The binder covers a largely helical surface of a Mor transcription activator domain-containing protein from Sphingomonas. Arginines and glutamates lie there among small nonpolar side chains and a few aromatic rings. The binder is a nanobody of 122 residues, whose three binding loops are CDR1, CDR2 and CDR3. Every structure and outcome described here comes from computation rather than experiment.

Target sequence: MRTRHAPDLVELIGEAAFVRLAEAFGGTRLYIPSKLDPDHEIVEAVGKDAAILLVERLAPDVIKVPLAREIRARHYRARNWSNARIARALQITESGVEKLFRRVPDDAKSSPQLDMFR

Starting nanobody: QVQLVESGGGLVQAGASLRLSCAASGSTSDYVVNEIGWYRQAPGKQRELVAAIDVVLRLINYADSVKGRFTISRDRAKNMVYLQMNSLKPEDTAVYYCNFYILSGSEFENSWGQGTQVTVSS

Backbone model:
Amino acid sequence: MRTRHAPDLVELIGEAAFVRLAEAFGGTRLYIPSKLDPDHEIVEAVGKDAAILLVERLAPDVIKVPLAREIRARHYRARNWSNARIARALQITESGVEKLFRRVPDDAKSSPQLDMFR
Amino acid sequence: QVQLVESGGGLVQAGASLRLSCAASGSTSDYVVNEIGWYRQAPGKQRELVAAIDVVLRLINYADSVKGRFTISRDRAKNMVYLQMNSLKPEDTAVYYCNFYILSGSEFENSWGQGTQVTVSS
């Protein structure tokens, strides 16, 4: 059984598909079967292309899917989501969201929010 | 890929109701729908979220200004998204846009409709 963490999976399937994987299966152990049909929950979560890569490179295996809260939070804030919406998505408090966006003091920054338009 | 067409806008009096519809068409085989939403833009203002369905997370989000008055819904079989707007106020006057946020290949993409005008007179 192989353990995968966020950097390895991002390299394999790309950041967008990894965010999807974490949203669907984060914090769980996920079985990657040797064959995936089009209706499999993995395909529905990450799309056909990413699912093929998971099968080709990892199957058959069980992987630990990280919660990936920091990567997900940055993705959501780039979408201009409020702290409340991010908190619900990550299943943490709004205070927890604020803490996620604070940097370790090097410049003493608080969790900056870039103003993002689509 | 996905094409979105809004309908159902118009001129109404304050207190009235409208139902907006969004028809989604085009090839659906090569993407995953992540978020479905309604946004609006009044003249001179930034486009703002009205309501969204986070499909994978199974969460529905509303702007504070519309909570309790607006309801987003989806008919997956007909590939339709709706926004029921009750108790309309002049402040709801805007162009309303349907949005699908999709994972296409390795990237997220936004698809937008052309918009439908909603005007609420006092």

Residues are numbered sequentially along each chain, not by an antibody scheme. All edits are to the binder, and each mutant is made from and compared with the best design so far, initially the starting nanobody.

Asp30 in CDR1 forms a salt bridge with the target's Lys48. Asp30 to Glu, applied to this binder, yields equivalent predicted binding. The longer side chain finds no steady partner, which suggests that the bridge contributes little. Asp30 stays.

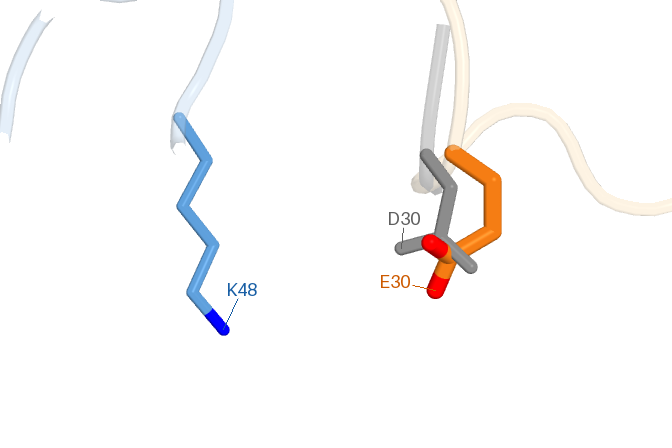
Asp30 to Glu near target Lys48, with the old side chain gray, the new one orange and the target blue. Here and below, any dashes link polar atoms that lie close in one sampled model; some don't hold up in repeat predictions, and the text doesn't count them.

The next mutant combines Asp30 to Asn with Tyr101 to Ser. In CDR3, Tyr101 lies against the target's His75 and Arg79 and hydrogen-bonds to the histidine. Introducing the pair is predicted to lower binding, and neither is kept. Both positions lose steady contact. The missing ring is the likelier cause, though the edits are not separated.

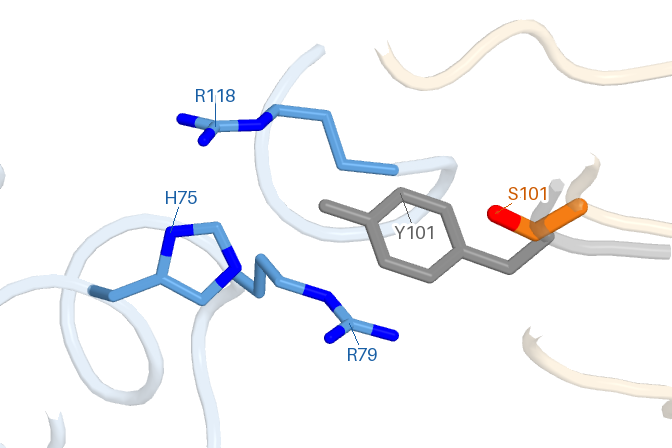
Tyr101 to Ser, with target His75, Arg79 and Arg118.

Asn110 to Asp alters a CDR3 residue that hydrogen-bonds to the target's Arg79. Computed affinity matches that of the best design so far, and Asn110 stays. A salt bridge forms, but the cost of stripping water from the charges may cancel its benefit.

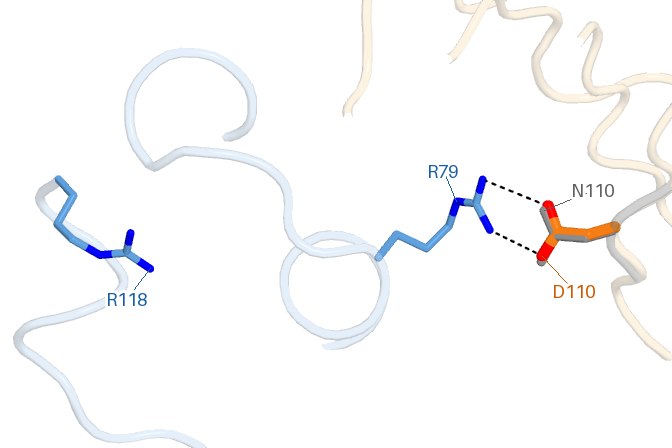
Asn110 to Asp, with target Arg79 and Arg118.

Asp54 in CDR2 rests on the target's Trp81 and pairs with its Arg85. Asp54 to Ser yields a tighter predicted binder and is carried forward. Serine only grazes either residue. Perhaps a carboxylate beside the indole ring costs more than its salt bridge repays.

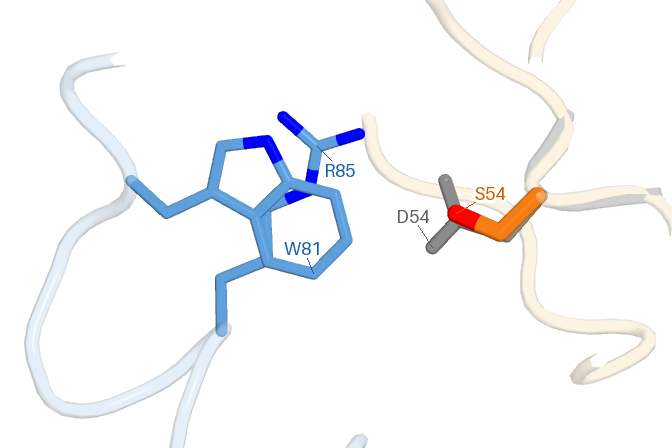
Asp54 to Ser, with target Trp81 and Arg85.

Tyr101 to Phe comes with Ser106 to Glu, both in CDR3. The tyrosine lies on the target's His75 and Arg79, while the serine brushes its Ala16. Introducing both is expected to lower binding sharply, and they are dropped. Phenylalanine preserves the ring contacts, and glutamate skims the target's Ile13, Ala16 and Leu53. A charge beside these nonpolar residues may be responsible, but this mutant alone cannot establish that.

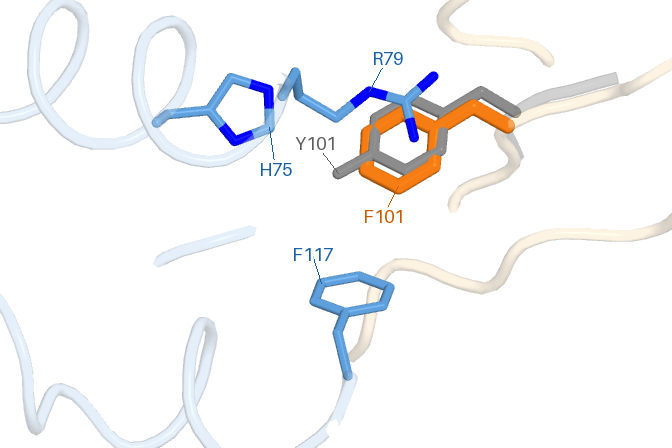
Tyr101 to Phe, with target His75, Arg79 and Phe117.

Tyr101 to Trp enlarges the ring that meets the target's His75 and Arg79. Modelled affinity falls greatly, so tyrosine stays. Tryptophan keeps both partners, and the binder's Asn99 and Asn110 even gain hydrogen bonds to that arginine. The contacts do not explain the loss.

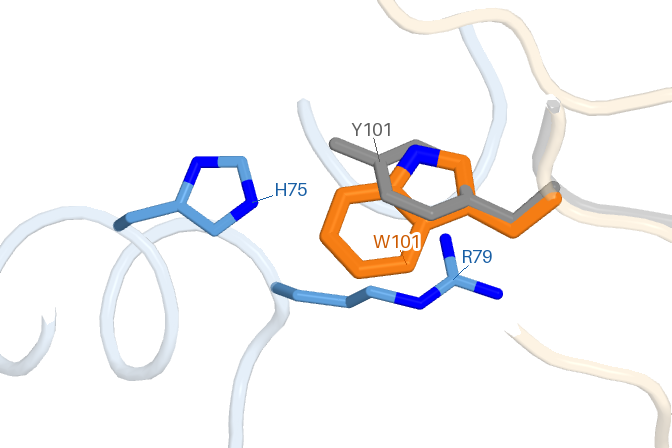
Tyr101 to Trp, with target His75 and Arg79.

Phe108 in CDR3 covers the target's Ala16, Arg20 and His75. Phe108 to Gly yields a binder predicted to equal the best design so far, and is not adopted. Glycine retains only a faint contact with the alanine, while the binder's Val33 gains a backbone hydrogen bond to target Arg20. The ring appears dispensable, possibly because other contacts adjust.

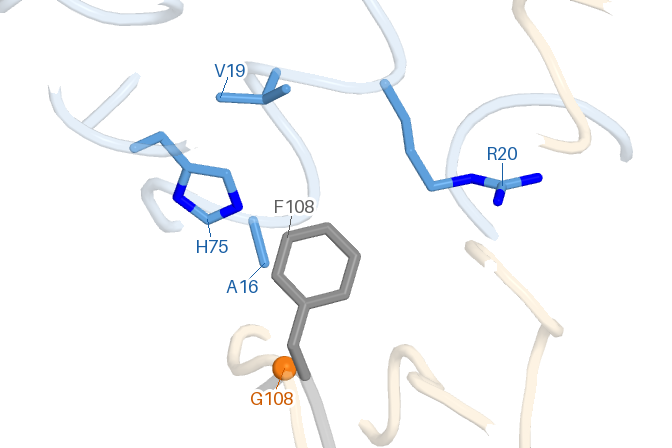
Phe108 to Gly, with target Ala16, Val19, Arg20 and His75.

Val56 in CDR2 sits against the target's Glu23 and Ala24. Introducing Val56 to Ile is predicted to raise binding, and the edit is kept. Isoleucine also reaches the target's Arg20 and Ala45, and the binder's Val32 and Val33 gain contacts with that arginine. The extra carbon probably fills space that valine leaves open.

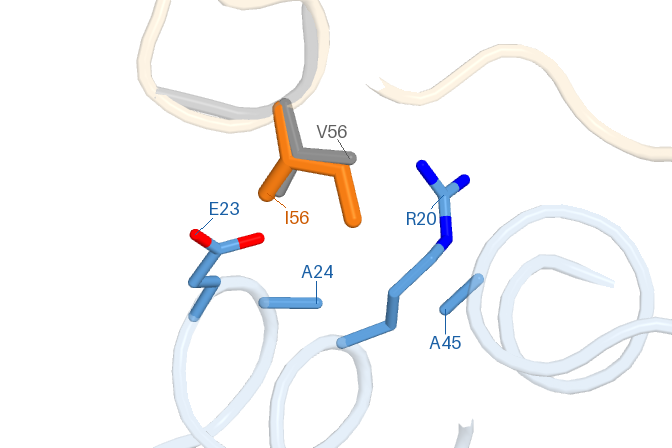
Val56 to Ile, with target Arg20, Glu23, Ala24 and Ala45.

Val33 to Trp and Glu35 to Trp come together in CDR1. Val33 has a backbone hydrogen bond to the target's Arg20, and Glu35 forms salt bridges with its Arg79 and Arg85. Predicted affinity drops steeply, and the pair is discarded. The mutant cannot be placed reliably on the target, so lost charge pairing and added bulk are only possible explanations.

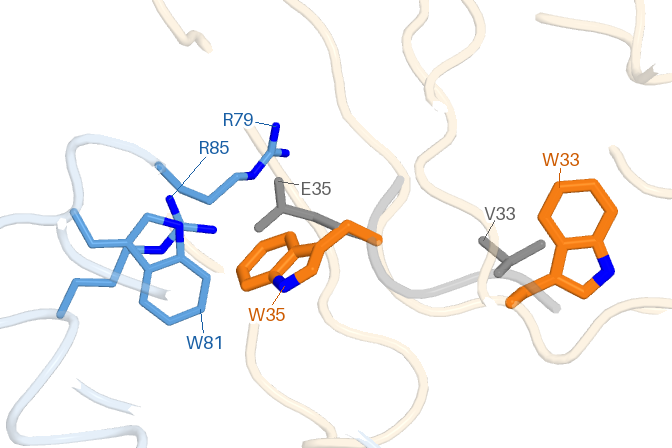
Glu35 to Trp and Val33 to Trp, laid onto the earlier design's pose, with target Arg79, Trp81 and Arg85.

Asn110, hydrogen-bonded to the target's Arg79, is edited again with Ser54 and Ile56 now present. Asn110 to Asp yields equivalent computed binding and is not retained. Once more a salt bridge replaces the hydrogen bond, and a neutral partner seems to serve as well.

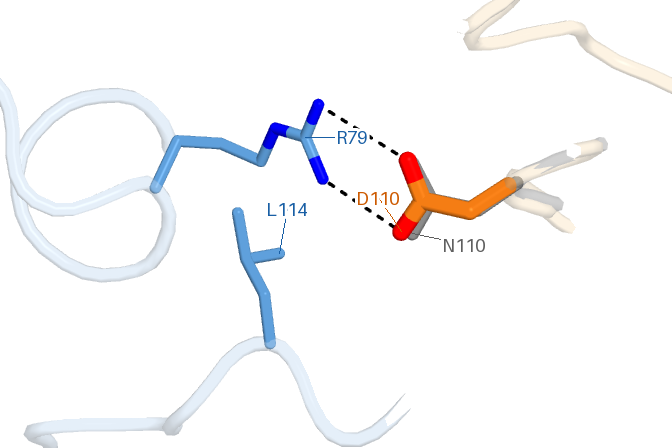
Asn110 to Asp, with target Arg79 and Leu114.

Tyr101 to Trp also recurs, replacing the ring on the target's His75 and Arg79. Introducing it is expected to lower binding, and tyrosine remains. Both contacts persist, and the binder's Asn99 gains a hydrogen bond to the arginine. The larger ring may fit less comfortably, although the contacts do not show why.

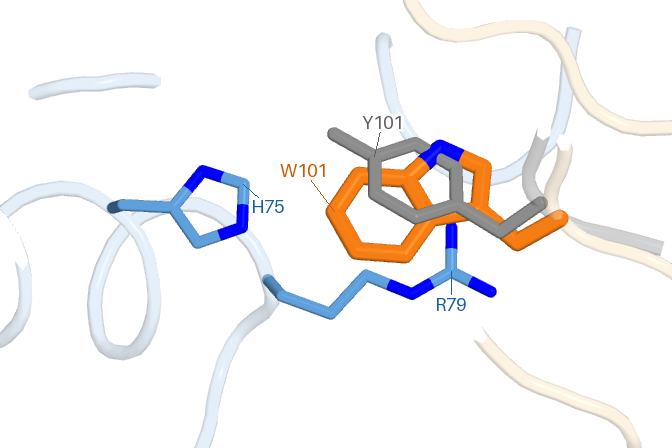
Tyr101 to Trp beside target His75 and Arg79.

Val32 to His in CDR1 accompanies Leu103 to Tyr in CDR3. The valine touches the target's Arg20, Glu44 and Gly47, and the leucine its Ala16, Ala17, Arg20 and Val46. Modelled affinity is about unchanged, and neither edit is kept. Histidine hydrogen-bonds to target Glu44, while tyrosine preserves the packing and bonds to the backbone of target Val46. Contacts lost by the binder's Asp30, Val33 and Ile56 may offset these gains.

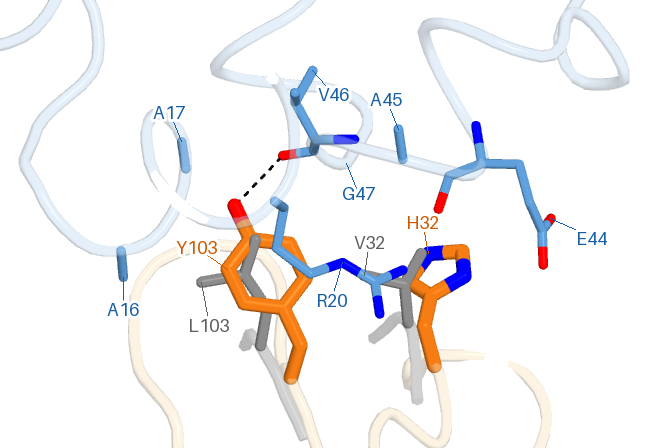
Leu103 to Tyr and Val32 to His, with target Ala16, Ala17, Arg20, Glu44 and Val46.

Asn110 to Arg replaces a hydrogen-bond partner of the target's Arg79. Applied to this design, it yields a looser predicted binder and is set aside. The new side chain reaches target Phe117 but brings positive charge close to Arg79. Repulsion is the likely reason, since both asparagine and aspartate are tolerated.

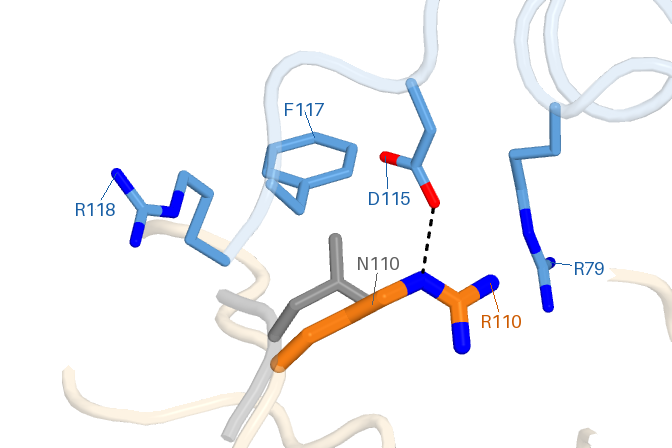
Asn110 to Arg, with target Arg79, Asp115, Phe117 and Arg118.

Leu57 in CDR2 nestles against the target's Glu23 and Ala89. Introducing Leu57 to Phe is predicted to lower binding greatly, so leucine stays. The ring keeps both partners, but the binder's Val32, Val33 and Ile56 all lose contact with target Arg20. The rigid, bulkier group may displace the surrounding loops.

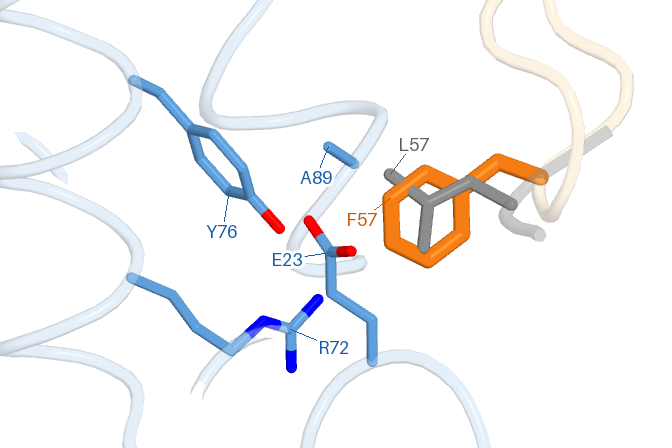
Leu57 to Phe, with target Glu23, Arg72, Tyr76 and Ala89.

Phe108 to Val shortens the side chain lying over the target's Ala16, Arg20 and His75. Computed affinity matches the best design so far, which is retained. Valine scarcely reaches the alanine, again suggesting that the ring adds little overall.

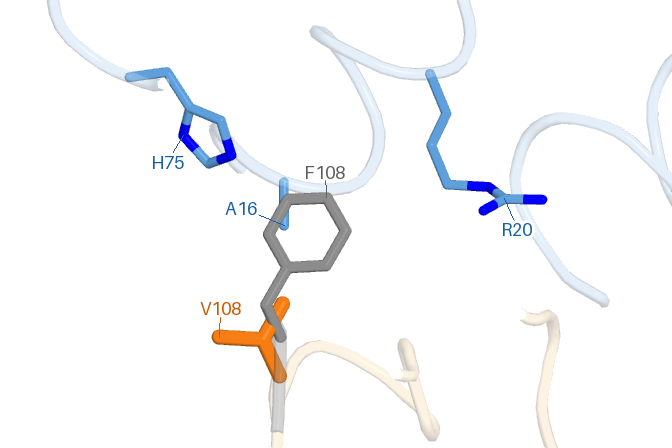
Phe108 to Val, with target Ala16, Arg20 and His75.

Leu57 to Phe is next paired with Asn61 to Pro in CDR2. The leucine meets the target's Glu23 and Ala89, and the asparagine its Arg85. Together the edits yield a much looser predicted binder and are dropped. Both positions keep their partners and the ring adds target Tyr76, but the binder's Val32 and Val33 again leave target Arg20. Phenylalanine could account for the loss by itself, leaving proline's effect unknown.

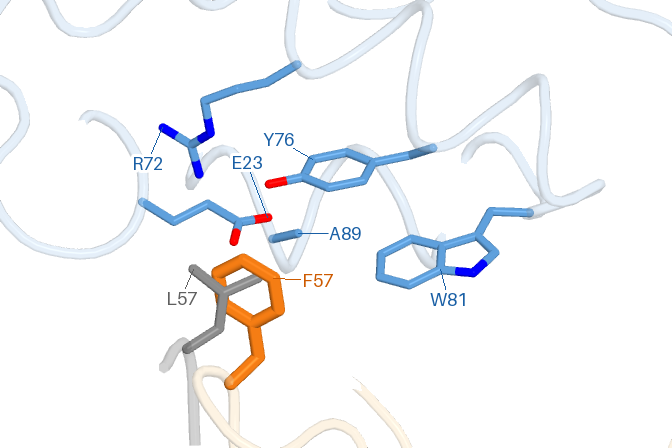
Leu57 to Phe, with target Glu23, Arg72, Tyr76, Trp81 and Ala89.

Ser54 to Ala comes with Phe108 to Asn. The serine grazes the target's Trp81 and Arg85, and the phenylalanine covers its Ala16, Arg20 and His75. Introducing both is expected to raise binding, and both are carried forward. Alanine settles on the tryptophan, Asn108 makes only glancing contacts, and the binder's Asn99 gains a hydrogen bond to target Arg79. A methyl group against the indole plausibly helps, but neither edit can be credited alone.

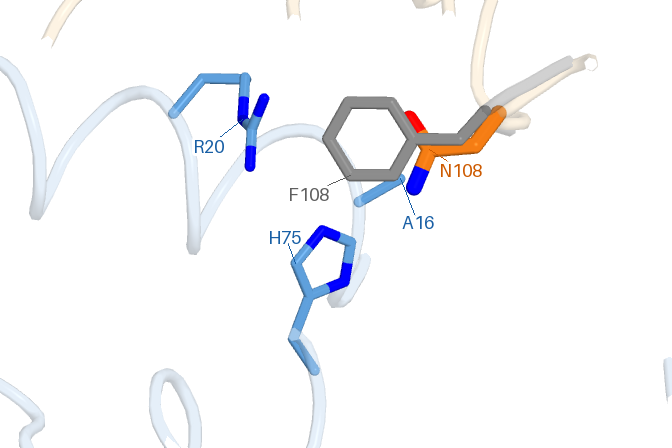
Phe108 to Asn, with target Ala16, Arg20 and His75.

Tyr101 to Phe, now by itself, removes the hydroxyl from the ring on the target's His75 and Arg79. Predicted affinity is about the same, and tyrosine stays. The packing survives, so the hydroxyl seems unnecessary. This points to Ser106 to Glu as the liability in the earlier pair, although the surrounding design has since changed.

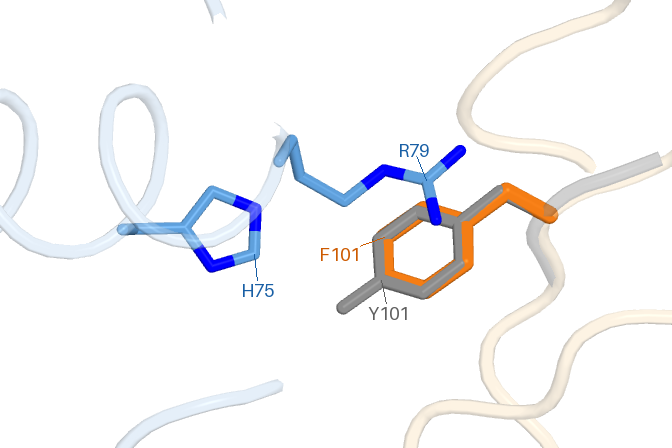
Tyr101 to Phe, with target His75 and Arg79.

Ile56 touches the target's Arg20, Glu23, Ala24 and Ala45. Ile56 to Val yields a looser modelled binder, and isoleucine is retained. Valine loses the target's Arg20 and Ala45, supporting the inference that the extra reach matters.

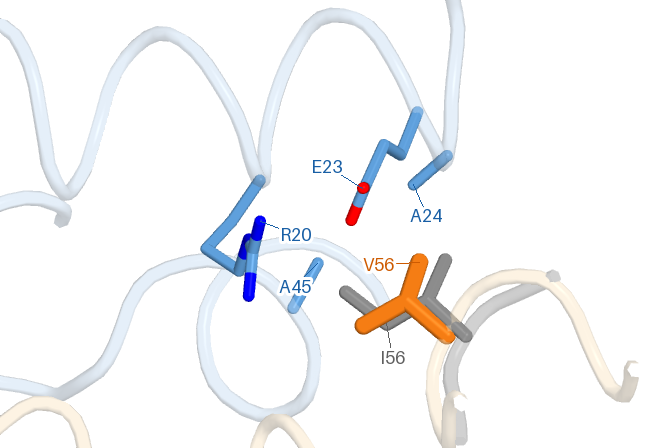
Ile56 to Val, with target Arg20, Glu23, Ala24 and Ala45.

The best design overall carries Asp54 to Ala, Val56 to Ile and Phe108 to Asn. It is predicted to bind far better than the starting nanobody, and its interface is modelled with confidence.

Final nanobody: QVQLVESGGGLVQAGASLRLSCAASGSTSDYVVNEIGWYRQAPGKQRELVAAIAVILRLINYADSVKGRFTISRDRAKNMVYLQMNSLKPEDTAVYYCNFYILSGSENENSWGQGTQVTVSS

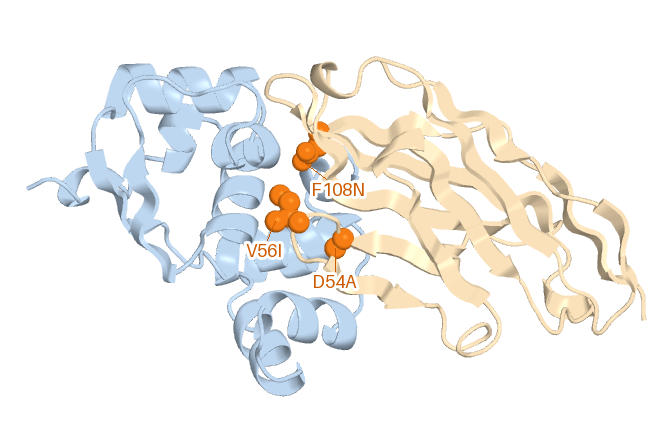
The final complex, with the target pale blue, the binder pale orange and the side chains that differ from the start as orange spheres.

Against this target, the predictions favor closely sized nonpolar side chains in CDR2: a small uncharged residue such as alanine at 54 beside target Trp81, isoleucine at 56 reaching target Arg20 and Ala45, and leucine at 57 against target Glu23 and Ala89. In CDR3 they favor tyrosine or phenylalanine at 101, on target His75 and Arg79. Leu103 covers the target's Ala16, Ala17 and Val46, while position 108 needs no large side chain.

The favored design also gives the target's arginines acidic or neutral polar partners. The binder's Glu35 pairs with target Arg79 and Arg85, Asn99 and Asn110 hydrogen-bond to target Arg79, Asn34 bonds to target Arg20, and Ile60 makes a backbone bond with target Arg88, though most of these are not tested singly. Extra salt bridges or hydrogen bonds do not reliably improve predicted binding. The predictions argue against phenylalanine at 57, tryptophan at 101 and arginine at 110, and, on the weaker evidence of paired edits, against serine at 101, glutamate at 106 and tryptophans at 33 and 35.